User: The target is a bacterial SnoaL-like domain-containing protein.

Target sequence: MKTALQLLQAYQDNIQAPTSAAALFAEDGALEIPTVHVHAQGPAAIEQLVADLLVKIPDFRFKDFKVWIDTPDKVFGEYSVEALVVGTGKVYRQTYAGLLIAEGGKIKLLREALDTAAGARAFSMD

Starting minibinder: DDDFSAADQFVIEGAEHWFDDIKDDPEFLKQLLRRLRAMSRNRKARRQARKVERFLRENGYID

Structure prediction before any mutation:
């Protein structure tokens, strides 16, 4: 049974494969990014969210994962991305903070924080 | 450097905003308390540390 840390690592490792990333979530699991009003409930919604992200940022890959708090059922850490936004030609540079709660070897909640200014810069047309 | 990271700010806000999601895990709370105490120059972090510490003590997880 995967721990919370193993699940977060697997989510990051599979971000380029929306179906694989989404399959890590429980049927009632959620991905939330409250500051940008993202609330995806269940694997189907999460798969669509990840697929939509990859349309905008095809080379979206996580790097520099730092674990800050780690228990069997919960993990909190930081991870980064640096990749081109194809619609604007600008580089999206972001450091995420994420809390993951595991239940039954699946992701019950992944709640992330990001810098909205970094998003605004990368997604803005000049 | 000595600036608070996005993770530090998330931890400070998390103790206030998602405490119900973590309060069933005293080991997680003990690690959270250590990080909040390490940010003692931040007034909000000190307040959240006192709240987490009180919860741990009231439930018998620390003395």
């Amino acid at each position: 049974m995967k721990t919370a840390l193993q699940l977060l690592q697997a989510y990051q490792d599979n971000i380029q494969a929306p179906t694989s990333a989404a399959a890590l979530f429980a049927e009632d699991g959620a991905l939330e990014i409250p500051t940008v009003h993202v609330h995806a409930q269940g694997p189907a919604a999460i798969e669509q969210l990840v697929a939509d992200l990859l349309v905008k940022i095809p080379d979206f890959r996580f790097k520099d994962f730092k674990v800050w708090i780690d228990t069997p059922d919960k993990v909190f850490g930081e991870y980064s991305v640096e990749a081109l936004v194809v619609g604007t030609g600008k580089v999206y540079r972001q450091t995420y903070a994420g809390l993951l709660i595991a239940e039954g070897g699946k992701i019950k909640l992944l709640r992330e924080a990001l810098d909205t200014a970094a998003g605004a810069r990368a997604f803005s047309m000049d | 450097d000595d600036d608070f990271s996005a993770a530090d700010q998330f931890v400070i806000e998390g103790a206030e905003h998602w405490f119900d999601d973590i309060k069933d895990d005293p080991e997680f709370l003990k690690q959270l308390l250590r990080r909040l105490r390490a940010m003692s120059r931040n007034r909000k972090a000190r307040r959240q540390a006192r709240k987490v510490e009180r919860f741990l003590r009231e439930n018998g997880y620390i003395d």

Expert: All structures and outcomes here are computed predictions, and none has been confirmed by experiment.

User: What happens when the binder takes the mutation alanine 6 to isoleucine?

Expert: The modelled interaction gets stronger, and this candidate becomes the working design. Ala6, in the binder's first helix, only grazes the target's Glu78 and Ala97. Isoleucine reaches further, settling against the target's Ala97, Ala113, Leu114 and Asp115. Covering that largely nonpolar patch probably outweighs a lost contact between binder Phe10 and target Glu112.

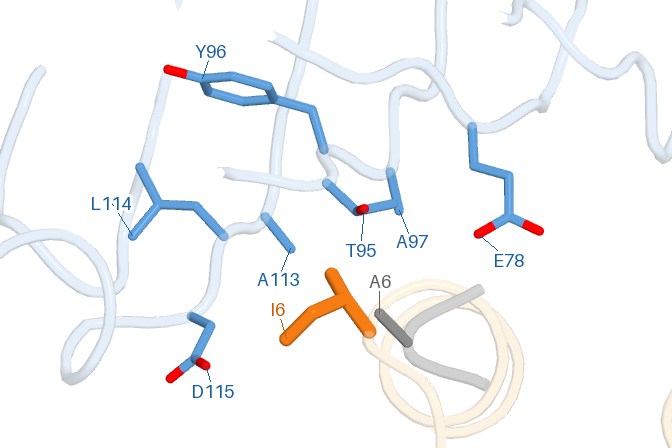
Alanine 6 to isoleucine, with the old side chain gray, the new one orange and target residues blue, including Ala97, Ala113, Leu114 and Asp115. In every panel, a dashed line is a polar contact in that particular model; the description keeps to bonds found in a majority of the models.

User: What about phenylalanine 10 to tyrosine, a turn further along?

Expert: The modelled interaction is essentially unchanged, so Phe10 stays. Its ring lies against the target's Phe76, Ala97, Gly98, Leu99, Arg111 and Ala113, of which tyrosine keeps Phe76, Ala97 and Ala113. Binder Ile6 also trades target Ala113 for Thr95. Keeping an aromatic ring here may be enough, with the hydroxyl adding no evident benefit.

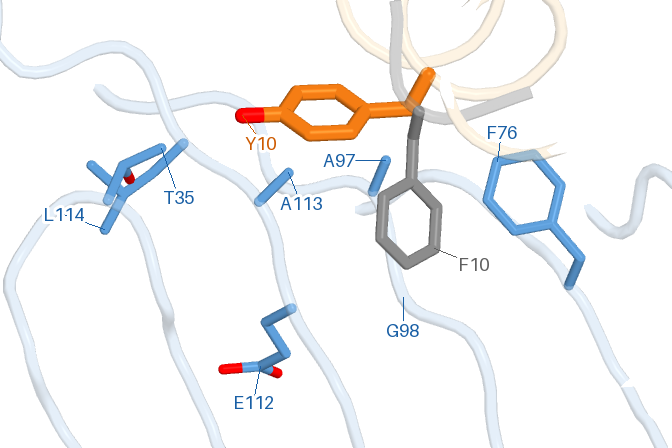
Phenylalanine 10 to tyrosine, beside the target's Phe76, Ala97 and Ala113.

User: And phenylalanine 28 to methionine, in the second helix?

Expert: That makes the modelled interaction much weaker. Phe28 spans the target's Ile69, Thr71, Lys74, Phe76 and Leu99, while methionine misses Phe76 and Leu99. Binder Asp25 also ends up near the like charge of target Asp73. A slender, flexible chain seems unable to fill the hydrophobic space that the broad ring occupies.

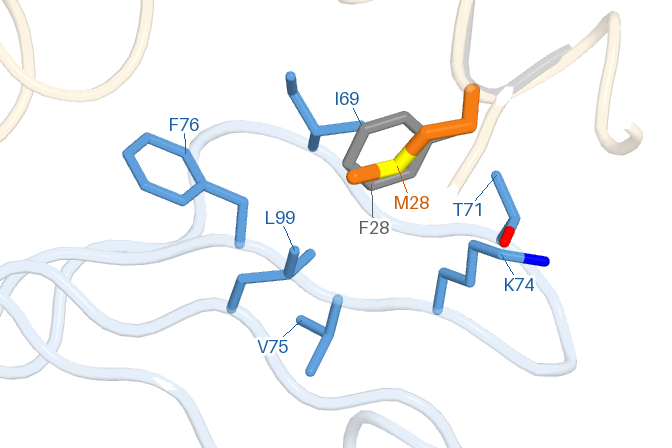
Phenylalanine 28 to methionine, among the target's Ile69, Lys74, Phe76 and Leu99.

User: How does a candidate fare with aspartate 24 to glutamate, phenylalanine 28 to tyrosine and glutamine 31 to methionine?

Expert: Its modelled interaction is far weaker. In the binder's loop, Glu24 lacks the salt bridge that Asp24 makes to target Lys74. Tyr28 loses the target's Thr71 and Phe76. Met31, in the second helix, touches target Ile69 and Thr71 but gives up glutamine's hydrogen bond to the backbone of target Asp70. New hydrogen bonds from binder Ser5 and the Ala7 backbone to target Glu78 evidently do not compensate. The drop cannot be assigned to any one mutation.

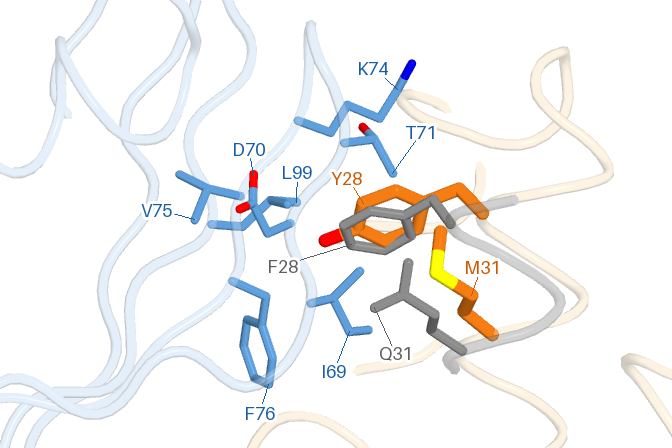
Phenylalanine 28 to tyrosine and glutamine 31 to methionine, with the target's Ile69, Asp70, Thr71 and Phe76.

User: What does aspartate 24 to glutamine do on its own?

Expert: It sharply weakens the modelled interaction. The salt bridge to target Lys74 disappears, and neutral glutamine finds no lasting partner. Nearby, binder Ile22 leaves target Leu99, while binder Asp25 stops resting on target Thr71 and approaches target Asp73. The same shifts occur in the candidate carrying Glu24, which suggests that this loop depends on aspartate's short reach as well as its charge.

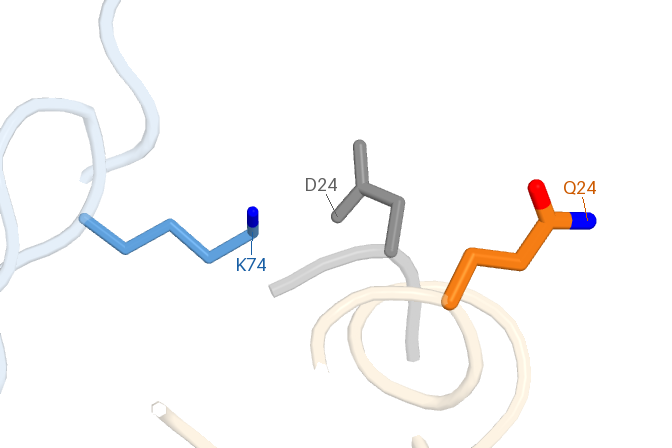
Aspartate 24 to glutamine, next to the target's Lys74.

User: Back in the first helix, what about valine 11 to alanine?

Expert: The modelled interaction strengthens, and Ala11 joins Ile6 in the working design. Valine touches the target's Trp68 and Phe76, whereas alanine keeps only Phe76, and binder Phe10 regains target Glu112. The contacts alone hardly explain the gain. One possibility is that valine, which branches right beside the backbone, suits this helix less well.

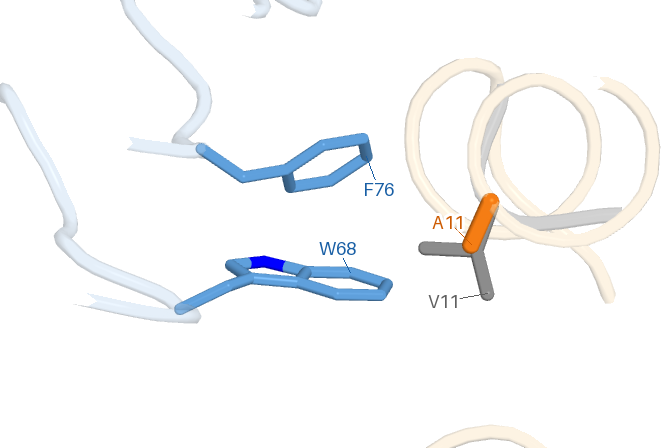
Valine 11 to alanine, beside the target's Trp68 and Phe76.

User: What follows from arginine 35 to glycine?

Expert: A weaker modelled interaction. Arg35, in the second helix, leans on target Trp68, and glycine has no side chain to take its place. Glycine's flexibility may also loosen the helix.

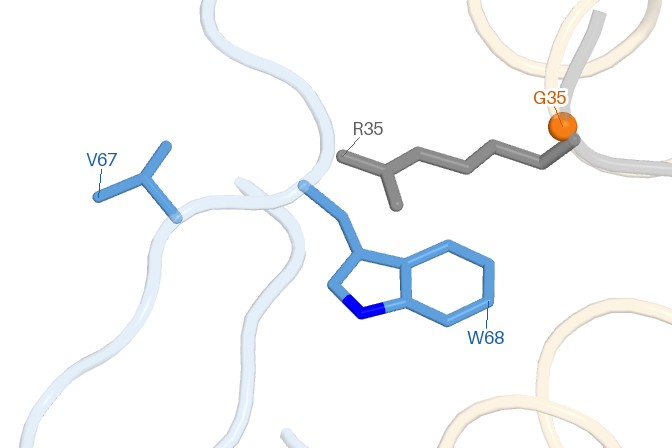
Arginine 35 to glycine, near the target's Val67 and Trp68.

User: And tryptophan 18 to tyrosine?

Expert: Here too the modelled interaction gets weaker. From the first helix, Trp18 covers the target's Leu99 and Arg111, but the smaller tyrosine reaches only Arg111. Binder Asp8 also loses target Trp68, and binder Phe10 loses target Glu112. Leaving the hydrophobic Leu99 less covered is a plausible cost.

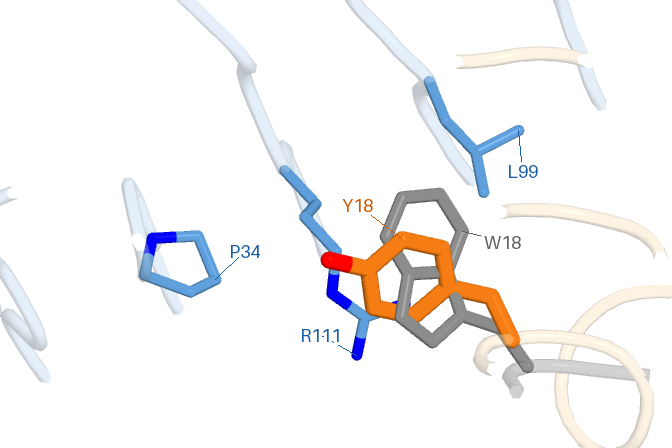
Tryptophan 18 to tyrosine, with the target's Pro34, Leu99 and Arg111.

User: How does phenylalanine 28 to methionine behave now that the binder has Ala11?

Expert: Once again the modelled interaction is much weaker. Methionine holds on to the target's Ile69 and Lys74 but loses Thr71, Phe76 and Leu99. The preference for phenylalanine thus survives the change at position 11.

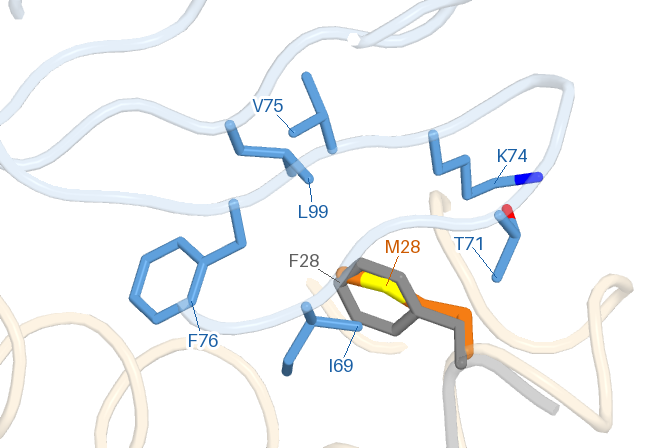
Phenylalanine 28 to methionine, alongside the target's Ile69, Thr71, Lys74, Phe76 and Leu99.

User: What about phenylalanine 28 to asparagine?

Expert: The modelled interaction weakens greatly. The prediction cannot place this binder reliably, so there are no new contacts to interpret. A small polar amide is presumably a poor substitute for a ring lying among the target's Ile69, Phe76 and Leu99.

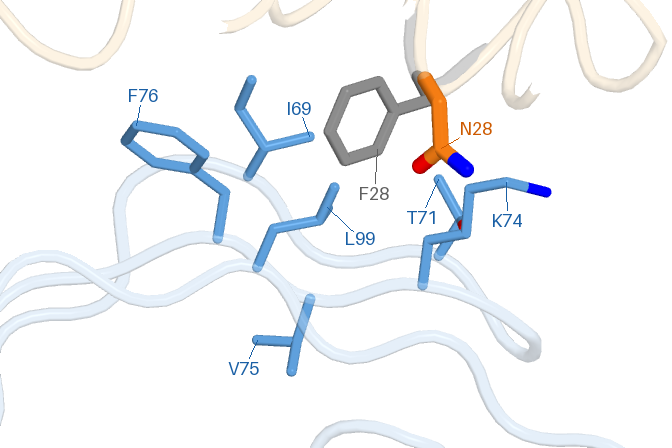
Phenylalanine 28 to asparagine, overlaid on the working design's pose, with the target's Ile69, Phe76 and Leu99.

User: What is the effect of alanine 7 to tyrosine?

Expert: A far weaker modelled interaction. Ala7, in the first helix, sits against the target's Trp68 and Glu78. Tyrosine keeps both and adds a hydrogen bond to Glu78, but binder Ile6 loses target Ala113 and Asp115, and binder Asp8 loses target Trp68. The bulky ring probably pushes its neighbours out of position.

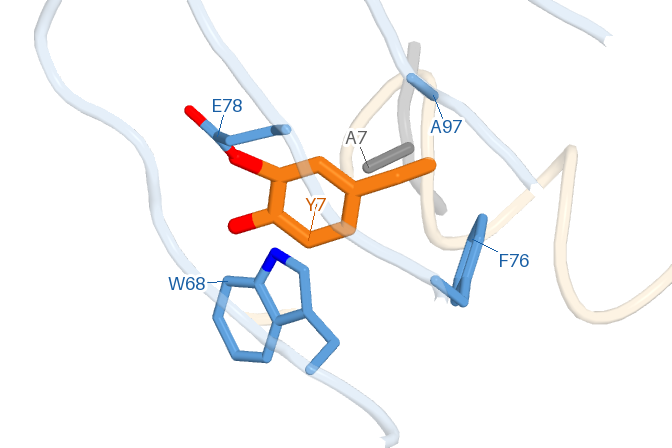
Alanine 7 to tyrosine, facing the target's Trp68, Phe76 and Glu78.

User: And alanine 7 to leucine?

Expert: The modelled interaction gets weaker, though less so than with tyrosine. Leucine keeps alanine's partners and adds the target's Phe76, Gly77 and Ala97, while binder Ile6 loses target Asp115. Touching more residues need not mean fitting better, and a small side chain here may let the helix sit closer.

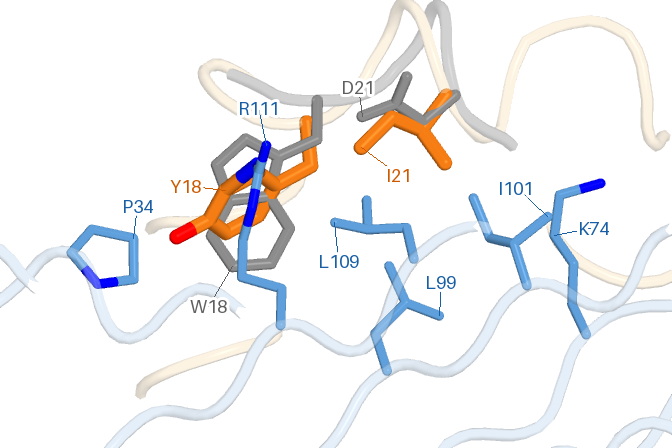
Tryptophan 18 to tyrosine and aspartate 21 to isoleucine, with the target's Leu99, Ile101, Leu109 and Arg111.

User: What of the candidate that comes between those two, combining isoleucine 6 to asparagine, tryptophan 18 to tyrosine and aspartate 21 to isoleucine?

Expert: Its modelled interaction is much weaker than the working design's. Asn6 leaves the target's Ala113, Leu114 and Asp115 and merely brushes Glu78 and Thr95. Tyr18 again misses target Leu99. Ile21, also in the first helix, exchanges a salt bridge with target Arg111 for nonpolar contact with target Leu99, Ile101 and Leu109. Tyr18 alone costs less, so the other mutations probably contribute, though their shares cannot be separated. Neither this candidate nor the one with Leu7 is carried forward.

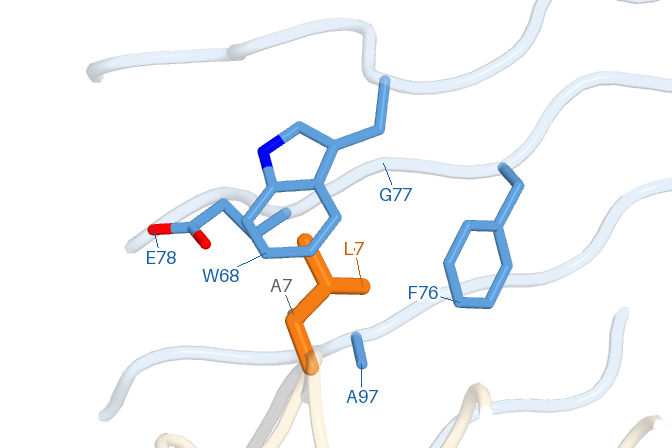
Alanine 7 to leucine, with the target's Trp68, Phe76, Gly77, Glu78 and Ala97.

User: How about alanine 7 to asparagine, tryptophan 18 to aspartate and arginine 35 to tryptophan?

Expert: Together they leave the modelled interaction far weaker, with no dependable placement of the binder. The original residues touch the target's Trp68, Glu78, Leu99 and Arg111. Enlarging position 7 and removing the ring at 18 are both plausible liabilities, but there are no reliable new contacts to show the cause.

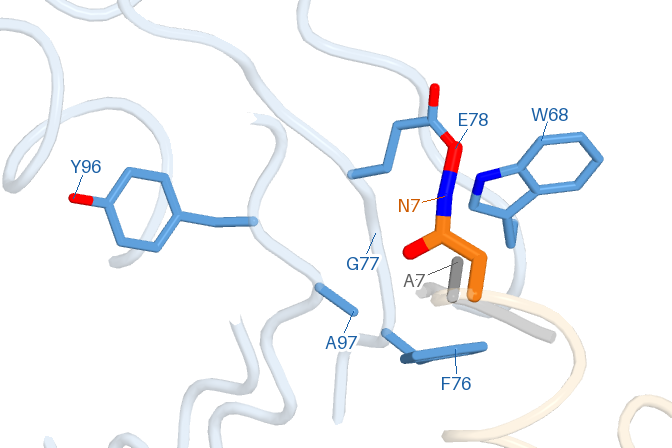
Alanine 7 to asparagine, near the target's Trp68, Phe76 and Glu78.

User: What does arginine 35 to alanine do?

Expert: The modelled interaction holds about level, and the working design keeps Arg35. Alanine still touches target Trp68, as arginine does. Set beside the glycine result, this suggests that the positive charge is dispensable, while some side chain is useful for reaching Trp68 or supporting the helix.

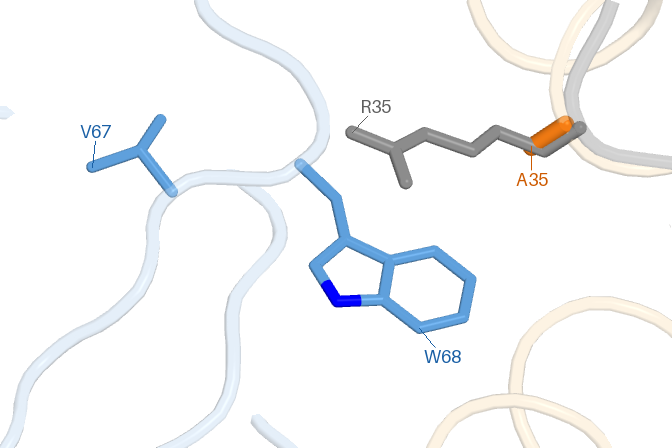
Arginine 35 to alanine, beside the target's Val67 and Trp68.

User: And aspartate 8 to glutamate, alanine 11 to leucine and glycine 14 to leucine?

Expert: The modelled interaction gets stronger, and all three first-helix mutations enter the working design. Glu8 keeps aspartate's contact with target Trp68. Leu11 extends from target Phe76 to Trp68 and Ile69, and Leu14 reaches target Leu99, where glycine has no lasting contact. Binder Ala7 gains target Phe76 and binder Arg35 gains target Ile69, although binder Ile22 loses Leu99 and binder Asp25 nears target Asp73. Wider hydrophobic coverage and a steadier helix are likely reasons, since leucine favors helices more than glycine or valine does. No mutation can be credited individually.

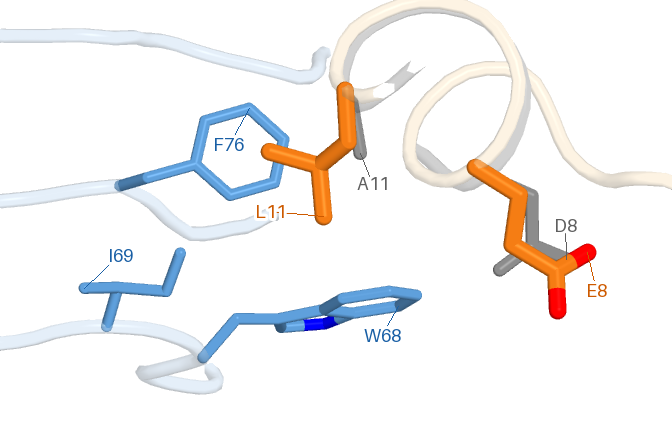
Alanine 11 to leucine and aspartate 8 to glutamate, with the target's Trp68, Ile69 and Phe76.

User: What happens with phenylalanine 10 to alanine, leucine 11 to glutamine and phenylalanine 28 to alanine?

Expert: The modelled interaction becomes much weaker. All three positions lose target Phe76: Ala10 and Gln11 touch only target Trp68, and Ala28 just skims target Ile69 and Thr71. Binder Leu14 picks up Phe76, and binder Trp18 and Ile22 pick up target Leu99, but that apparently cannot replace so much hydrophobic surface.

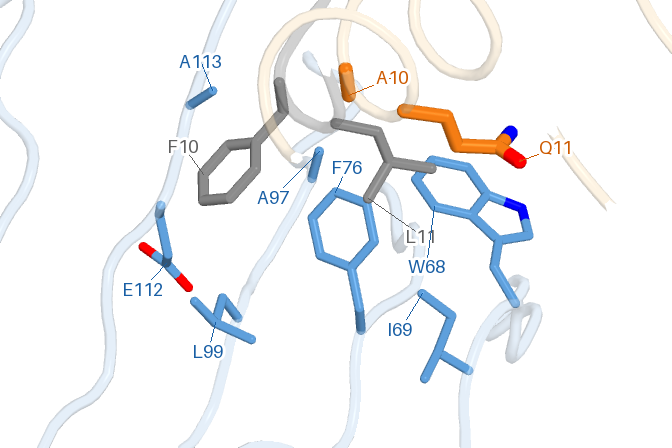
Phenylalanine 10 to alanine and leucine 11 to glutamine, among the target's Trp68, Phe76, Ala97 and Leu99.

User: What about histidine 17 to asparagine, tryptophan 18 to histidine and lysine 44 to arginine?

Expert: There is no appreciable change in the modelled interaction, so the working design stands. Position 17 in the first helix and position 44 in the third have no stable target contact before or after. His18 keeps target Arg111 but loses Pro34. A smaller ring may be tolerated because binder Leu14 now covers target Leu99 in place of Trp18, though this candidate does not isolate that effect.

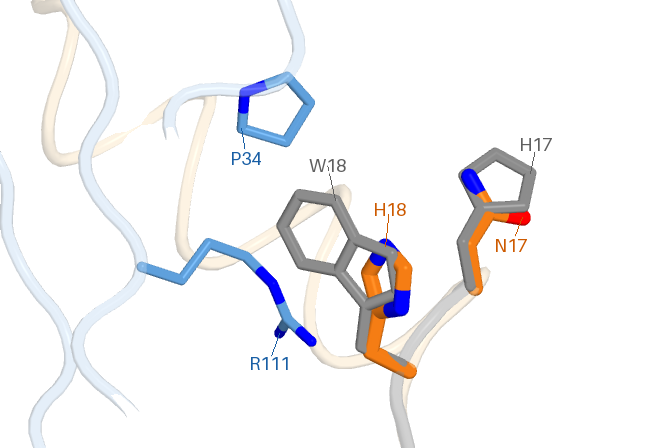
Tryptophan 18 to histidine and histidine 17 to asparagine, with the target's Pro34 and Arg111.

User: Which design comes out best, and what does this target want from a binder?

Expert: The best combines alanine 6 to isoleucine, aspartate 8 to glutamate, valine 11 to leucine and glycine 14 to leucine. Its modelled interaction is far stronger than the starting design's, and its interface is confidently predicted.

Final sequence: DDDFSIAEQFLIELAEHWFDDIKDDPEFLKQLLRRLRAMSRNRKARRQARKVERFLRENGYID

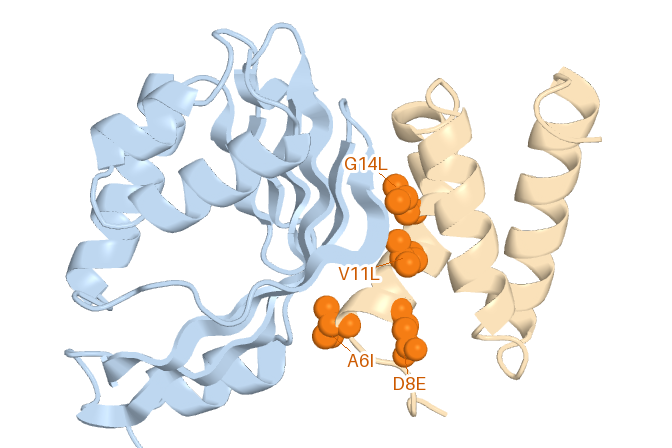
The whole final complex, with the target pale blue, the binder pale orange and side chains that differ from the start as orange spheres.

The predictions favor hydrophobic helix faces laid across the target's strands, around Trp68, Ile69, Phe76 and Leu99. On the binder, that means phenylalanine at 28, an aromatic ring at 10, isoleucine at 6 and leucines at 11 and 14, whose benefit is seen only together with Glu8. Tryptophan is preferred to tyrosine at 18, at least when Leu14 is absent. At the polar edge, the favored design pairs binder Asp24 and Asp25 with target Lys74, and binder Asp21 with target Arg111, with the clearest evidence for Asp24.

They argue against replacing the binder's Phe28 or Asp24, enlarging Ala7, putting glycine at 35, or exchanging the central hydrophobic side chains together for small or polar ones.